# Shaping a minibinder against a bacterial GNAT family N-acetyltransferase

A tyrosine sits just past the end of a helix, between a leucine and a proline, with acidic side chains nearby. This mix of oily and charged surface marks the site on our target, a bacterial GNAT family N-acetyltransferase.

Here is the target: MRIIPADINDVPKLYQLQLLAFESEAAMIGSRDVPALQETEEDARRDFANWETFKLEDDDGTLIGAIRCRQDTGFIDVGRLMIHPDYRRRGLAQKLLSEVDVLYPDAVKELYTCTKSWSNIKLYEKMGYRAYKEHREDSGLSFVYMRK

And here is the 67-residue minibinder we start from: EDPVAELRERVREFEERVRRRAGFSPELLRRALLFAMRFWLRTRFGPEVATAFEEELEALARRLFGE

Co-folded model of the target and the binder:
């Protein structure tokens, strides 16, 4: 397995993985009103240049995970962490988060997740993130912002 | 304290940390180095010093990780 930068030609595969990976989160929170399920492939393609996206491939080149980050004012914005459902429970999400830390060990990193996504919150806490604010969307969903 | 000497040490630490990582492109490593060193210079020595080192940092990153 290897973690490498994605390029614009990966967007169709990344988008399909995104839909697949976030279905389980939608089930957990009882809503599909999360950004990852509401954006189109065209939206993802247009936004791709605004992020540094890393893909996780198995030895056959199959896309099994991804994460993205970007420089923001005073912190590294981290998001869109996703693992193919068949490859979960192998510490791969932790490996993706750790690659951001390898690149930016001294920078403040920030991410957010739905407050109902308790497994995500536990993962981020294990990786050293701490909640610091919440935001409620008009949809009724609440999101917790976490930093490390 | 000598900003040039400390910067060289931090760059060496970055190189050692990423040397054992497969799959990182030179472009990604160059961008990550620039962000990390800009952040560290600003934090350690203040924004004026960080600005003063901008050209040297970009040249160093290009030498170390190509283009």
């Amino acid at each position: 397995m290897r973690i490498i930068p994605a390029d614009i030609n990966d967007v169709p595969k990344l988008y399909q993985l995104q839909l697949l990976a976030f279905e389980s989160e939608a089930a957990m929170i009882g809503s599909r009103d999360v950004p990852a399920l509401q954006e189109t492939e065209e939206d993802a393609r247009r936004d791709f240049a605004n992020w540094e996206t890393f893909k996780l491939e198995d030895d056959d080149g199959t896309l099994i995970g991804a994460i993205r980050c970007r420089q923001d004012t005073g912190f590294i914005d981290v998001g869109r962490l996703m693992i193919h459902p068949d490859y979960r429970r192998r510490g791969l999400a932790q490996k993706l988060l750790s690659e951001v830390d390898v690149l930016y060990p001294d920078a403040v990193k920030e991410l957010y997740t739905c407050t109902k996504s308790w497994s995500n919150i536990k993962l981020y806490e294990k990786m050293g993130y701490r909640a610091y604010k919440e935001h409620r969307e008009d949809s009724g969903l609440s999101f917790v912002y976490m930093r490390k | 304290e000598d900003p040039v000497a400390e910067l060289r040490e931090r760059v060496r630490e970055f190189e050692e940390r990423v040397r054992r990582r497969a799959g990182f492109s030179p472009e990604l490593l160059r961008r990550a180095l620039l962000f990390a060193m800009r952040f560290w210079l600003r934090t350690r020595f203040g924004p004026e010093v960080a600005t003063a080192f901008e050209e040297e940092l970009e040249a160093l990153a290009r030498r170390l990780f190509g283009e």

Every structure we discuss is predicted, and every effect on binding is judged from the computed interface, not measured. Each mutant is built on the best design so far, the baseline, and compared with it.

## Leu29Asp

Leu29Asp, in the binder's second helix, ranks worse than the start. It trades an oily side chain for a charged one, but neither design can be placed reliably on the target, so contacts cannot tell us why. We keep Leu29.

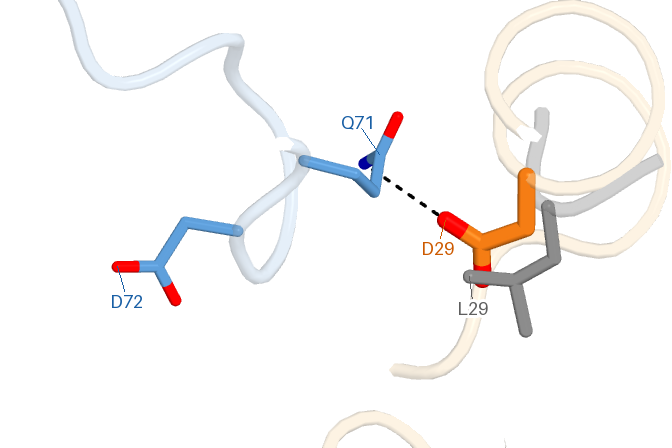
Leu29Asp near target Gln71 and Asp72, with the old binder laid onto the new pose, the old side chain in gray, the new one in orange and target residues in blue. Here and below, any dashes link polar atoms that lie close in one sampled model; the text counts only contacts that most of the models share.

## Gly23Ser

With Gly23Ser, in the loop between the binder's first and second helices, the modelled interface improves. The binder now has a well-defined position, where Ser23 hydrogen-bonds to the target's Glu99 and to the backbone of its Ile3. A small hydroxyl group plausibly ties a target strand and helix together, and replacing glycine may also steady the loop. This becomes the baseline.

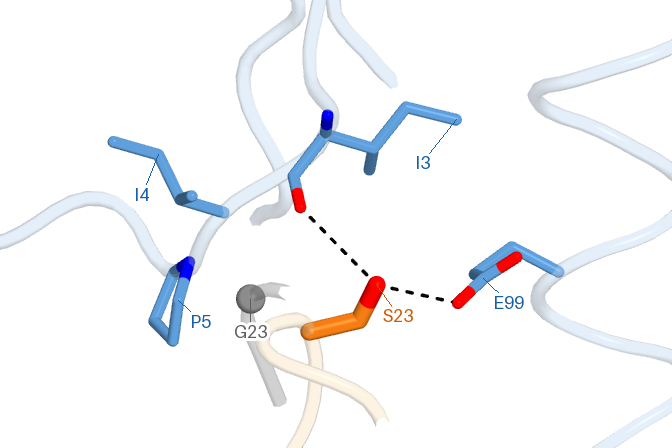
Gly23Ser beside target Ile3, Ile4, Pro5 and Glu99.

## Arg10Glu + Leu28Asn

Arg10Glu + Leu28Asn is a far poorer predicted binder. In the baseline, Arg10 on the first helix forms a salt bridge with target Asp106, while Leu28 on the second rests against target Glu52, Phe54 and Leu103. The mutant has no reliable placement. Charge repulsion could be responsible, as could a polar amide on a largely oily patch, and we cannot separate the two.

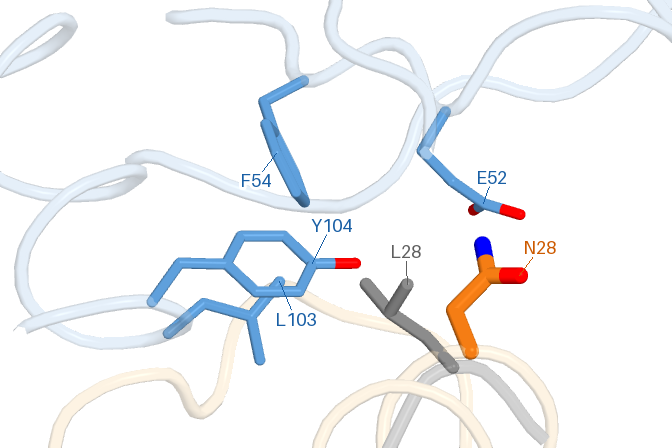
Leu28Asn, laid onto the earlier pose, with target Glu52, Phe54, Leu103 and Tyr104.

## Ala22Glu

The loop mutation Ala22Glu comes out ahead in the prediction. Alanine only grazes target Ile3, Ile4 and Pro5, and glutamate holds no lasting contact, so the gain seems indirect. The binder shifts: its Phe14 and Arg17 reach target Leu103, and Ser23 now bonds to target Ile3 backbone to backbone, although some packing against target Phe54 and Glu52 is lost. We carry Glu22 forward.

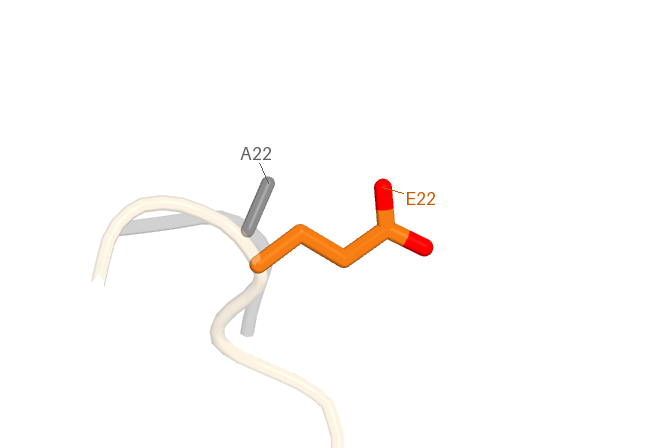
Ala22Glu, with the old binder laid onto the new pose and no target residue near enough to draw.

## Glu27Arg + Ala36Asn

Glu27Arg + Ala36Asn, both in the second helix, is expected to enhance affinity. Asn36 keeps alanine's contact with target Tyr104 and adds a hydrogen bond to the backbone of Leu103, a natural job for an amide. Position 27 gives up its contact with target Pro5.

The pose shifts again. Binder Glu22 finds a salt bridge with target Arg2 and Phe24 regains target Phe54, while Arg17 and Ser25 lose hydrogen bonds to the target backbone. Neither mutation can claim the credit alone, and both join the baseline.

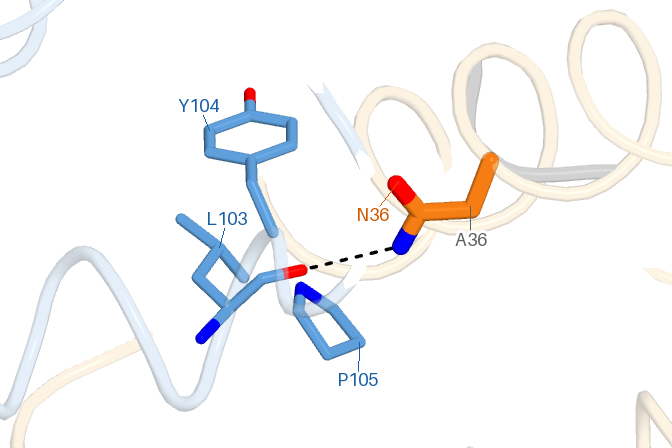
Ala36Asn with target Leu103, Tyr104 and Pro105, the old binder laid onto the new pose.

## Arg17Thr + Phe39Gln

Arg17Thr + Phe39Gln, in the first and second helices respectively, ranks better. Arg17 lies against target Val102 and Pro105, whereas threonine just brushes Val102. Phe39 leans on target Asp106, whereas glutamine only skims that area.

Elsewhere, binder Phe14 and Asn36 settle onto target Pro105 and Ser23 onto Phe54, though Arg31 loses its salt bridge to target Glu52. Perhaps trimming bulky side chains lets their neighbours sit closer. We keep both mutations.

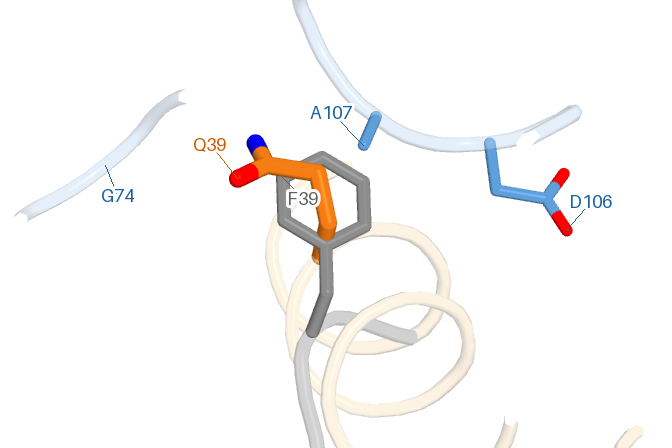
Phe39Gln beside target Gly74, Asp106 and Ala107.

## Phe24Val + Leu28Tyr

With Phe24Val + Leu28Tyr, the modelled interface deteriorates. From the binder loop, Phe24 spans target Phe54, Glu99, Val102 and Leu103, but valine reaches only Leu103. Tyr28 retains target Glu52 while losing Phe54 and Leu103. New contacts at target Pro5 and Ala6 apparently fail to make up for the thinner hydrophobic cover, and the baseline stands.

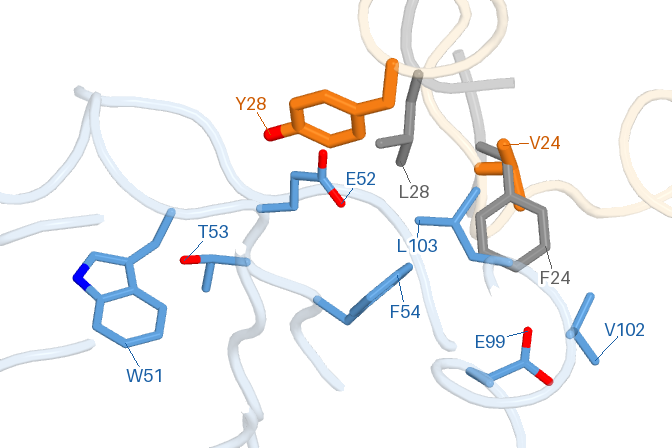
Phe24Val + Leu28Tyr among target residues including Glu52, Phe54, Glu99, Val102 and Leu103.

## Ala32Leu + Trp40Asn

Ala32Leu + Trp40Asn, both on the second helix, comes out far behind in the prediction. The baseline tucks Ala32 against target Leu103 and Tyr104 and lays Trp40 on target Asp106, but the mutant finds no dependable pose. Leucine may crowd a tight spot, asparagine may be too small to replace the indole ring, or both.

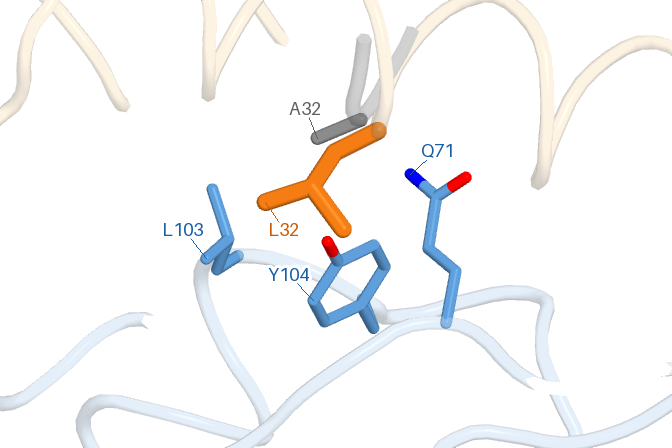
Ala32Leu, laid onto the earlier pose, with target Gln71, Leu103 and Tyr104.

## Phe24Arg

Phe24Arg is expected to reduce affinity sharply. Arginine still touches target Phe54 and even forms a salt bridge with Glu99, but it leaves Val102 and Leu103. Its loop neighbours suffer too: Glu22 loses target Arg2, and Ser23 loses target Ile3. Because this mutation comes alone, it is good evidence that a new charge pair here is no substitute for the ring's hydrophobic packing.

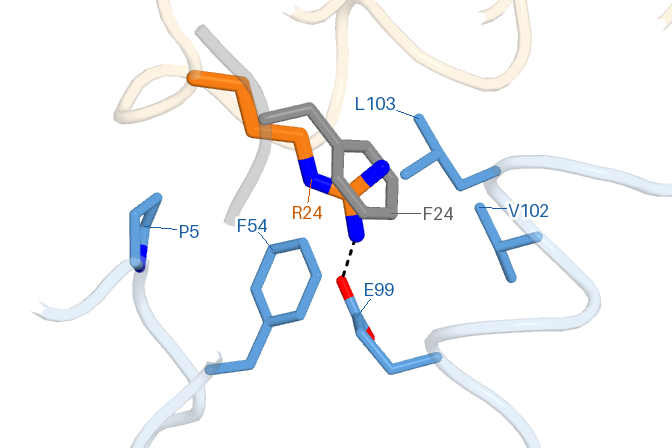
Phe24Arg with target Pro5, Phe54, Glu99, Val102 and Leu103.

## Ser23Val + Gln39His

The Ser23Val + Gln39His mutant is a poorer predicted binder. Valine rests on target Ile3, Ile4 and Phe54, and its backbone bonds to Ile3, but serine's side-chain hydrogen bonds to Ile3 and Glu99 are gone. His39 meets target Asp106 more closely than glutamine does, while binder Asn36 slips off Pro105 and Asp106. Either change could account for the decline, and we keep neither.

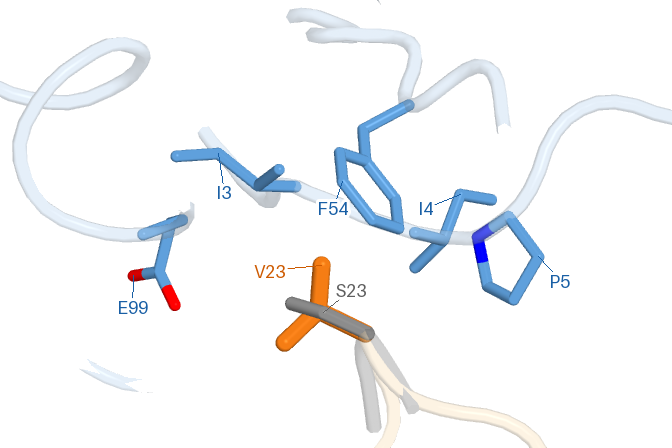
Ser23Val with target Ile3, Ile4, Pro5, Phe54 and Glu99.

## Ser23Ala + Leu28Pro

Ser23Ala + Leu28Pro ranks far worse. Alanine keeps serine's neighbours on the target, Ile3, Phe54 and Glu99, without the hydrogen bonds. Pro28 loses target Phe54 and Leu103 and scarcely reaches Glu52. Proline also lacks a backbone amide hydrogen and may distort the second helix, though this pair cannot show how the cost is divided.

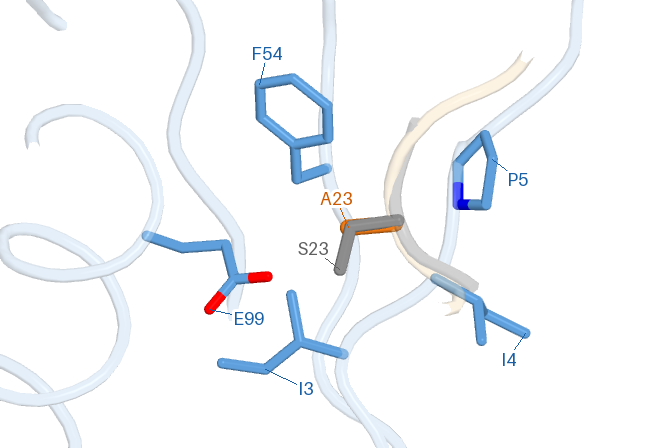
Ser23Ala beside target Ile3, Ile4, Pro5, Phe54 and Glu99.

## Arg21Gln

Arg21Gln, in the binder loop, comes out behind in the prediction. Arginine lies along target Val102 and Glu99 and forms a salt bridge with the latter, while neutral glutamine retains only Val102. Binder Ser23 also loses its hydrogen bond to target Ile3, suggesting that the charge pair helps hold the loop in place. Arg21 stays.

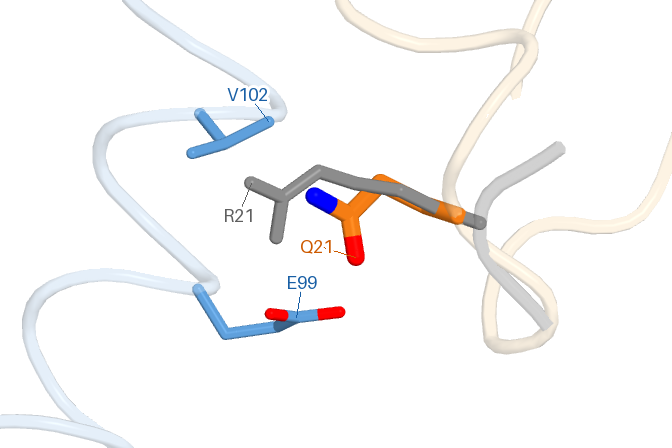
Arg21Gln next to target Glu99 and Val102.

## Arg10Lys

Arg10Lys leaves the ranking essentially unchanged. Lysine makes the same salt bridge from the first helix to target Asp106, with some packing rearranged elsewhere. The positive charge seems to matter more than which side chain supplies it. The baseline retains arginine.

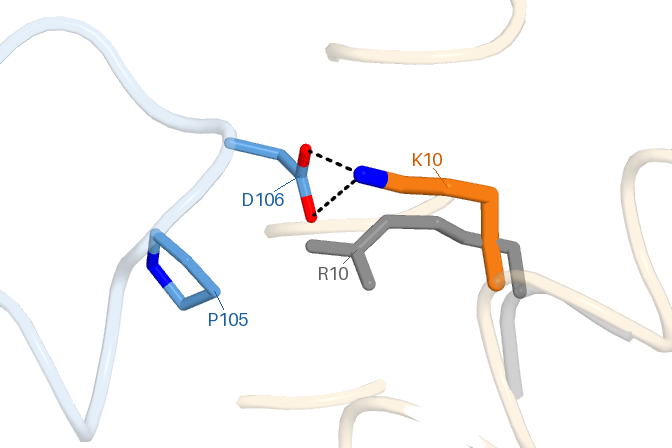
Arg10Lys next to target Pro105 and Asp106.

## Val18Ala + Phe24Leu

The modelled interface deteriorates badly with Val18Ala + Phe24Leu. Val18, on the first helix, has only a glancing contact with target Val102, which alanine loses. Leu24 holds target Phe54 but misses Glu99, Val102 and Leu103, and the loop's bonds to target Arg2 and Ile3 break. This echoes the other replacements of Phe24 and suggests that being hydrophobic is not enough there, although Val18Ala may contribute.

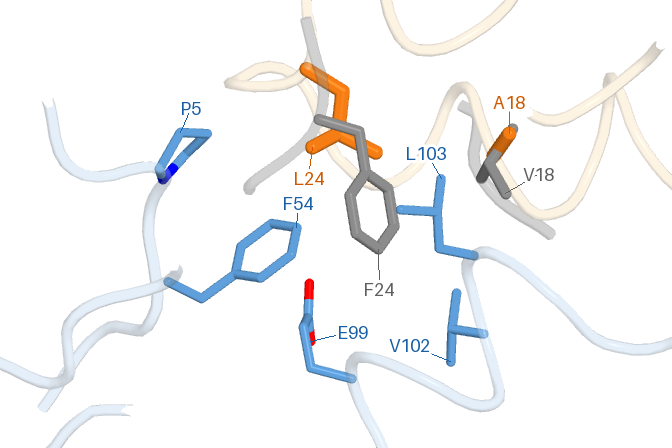
Val18Ala + Phe24Leu with target Pro5, Phe54, Glu99, Val102 and Leu103.

## Arg21Glu + Phe35Leu

Arg21Glu + Phe35Leu gives a much poorer predicted binder, with no trustworthy placement. Glu21 puts a negative charge where arginine pairs with target Glu99. On the second helix, Leu35 replaces a ring nestled among target Gln71, Phe75, Ile76, Tyr104 and Ala107. Repulsion and an underfilled pocket are both reasonable explanations.

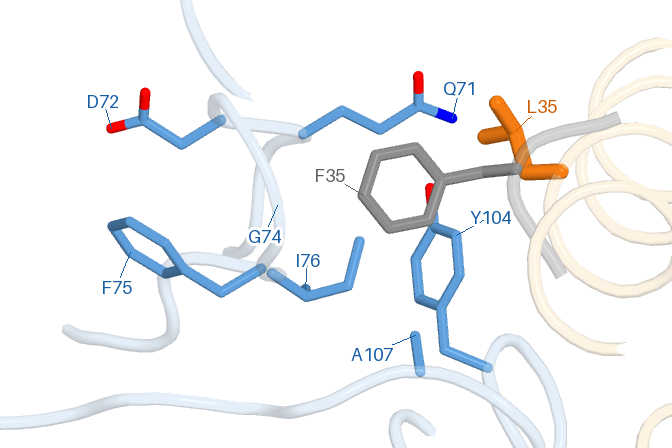
Phe35Leu, laid onto the earlier pose, among target residues including Gln71, Phe75, Ile76, Tyr104 and Ala107.

## Glu22Ala + Phe35Arg

Glu22Ala + Phe35Arg ranks much worse than the baseline. Ala22 gives up the salt bridge to target Arg2 and only brushes Ile4 and Pro5. Arg35 still touches target Ile76 and hydrogen-bonds to Gln71 and the backbone of Asp72 and Phe75, but it no longer reaches Tyr104 or Ala107. The added polar bonds appear not to repay the combined losses.

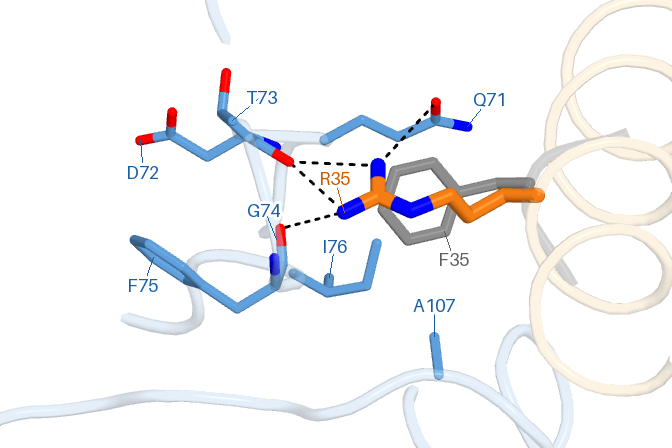
Phe35Arg among target residues including Gln71, Asp72, Phe75, Ile76 and Ala107.

## What this target wants from a binder

The best design carries Arg17Thr + Ala22Glu + Gly23Ser + Glu27Arg + Ala36Asn + Phe39Gln. It ranks far better than the start, and its interface is predicted with confidence.

Its sequence is: EDPVAELRERVREFEETVRRRESFSPRLLRRALLFNMRQWLRTRFGPEVATAFEEELEALARRLFGE

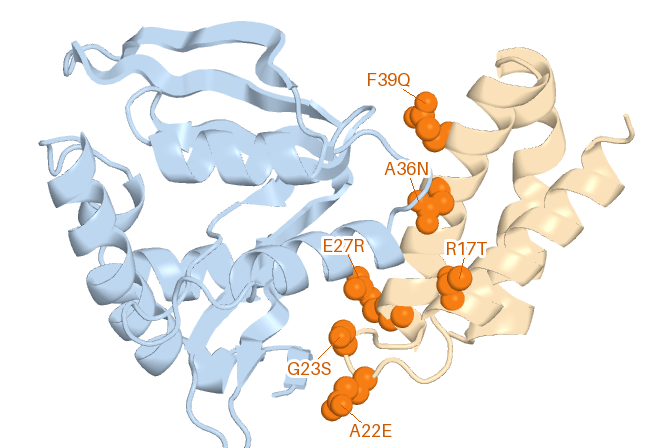
The whole final complex, with the target in pale blue, the binder in pale orange and side chains that differ from the start as orange spheres.

The predictions favor a hydrophobic centre. Binder Phe24 and Leu28 cover target Phe54 and Leu103, a small Ala32 fits against Leu103 and Tyr104, and Phe35 sits among Phe75, Ile76 and Tyr104. The case for Phe24 is the firmest, since the others change only in pairs.

Around that centre, they favor matched polar groups: a positive charge at binder position 10 for target Asp106, Arg21 for target Glu99, and Glu22 facing target Arg2. The small hydroxyl of Ser23 links target Ile3 and Glu99, and the amide of Asn36 reaches the backbone of target Leu103. At the edge, the favored design keeps Phe14 on target Pro105 and Trp40 on Asp106, with smaller polar residues at 17 and 39.

They argue against trading aromatic packing for polar bonds, removing the charge at 21, or putting aspartate at 29. With the caution that paired mutations require, they also disfavor acids at 10 or 21, loss of the hydroxyl at 23, a polar residue or proline at 28, and extra bulk at 32.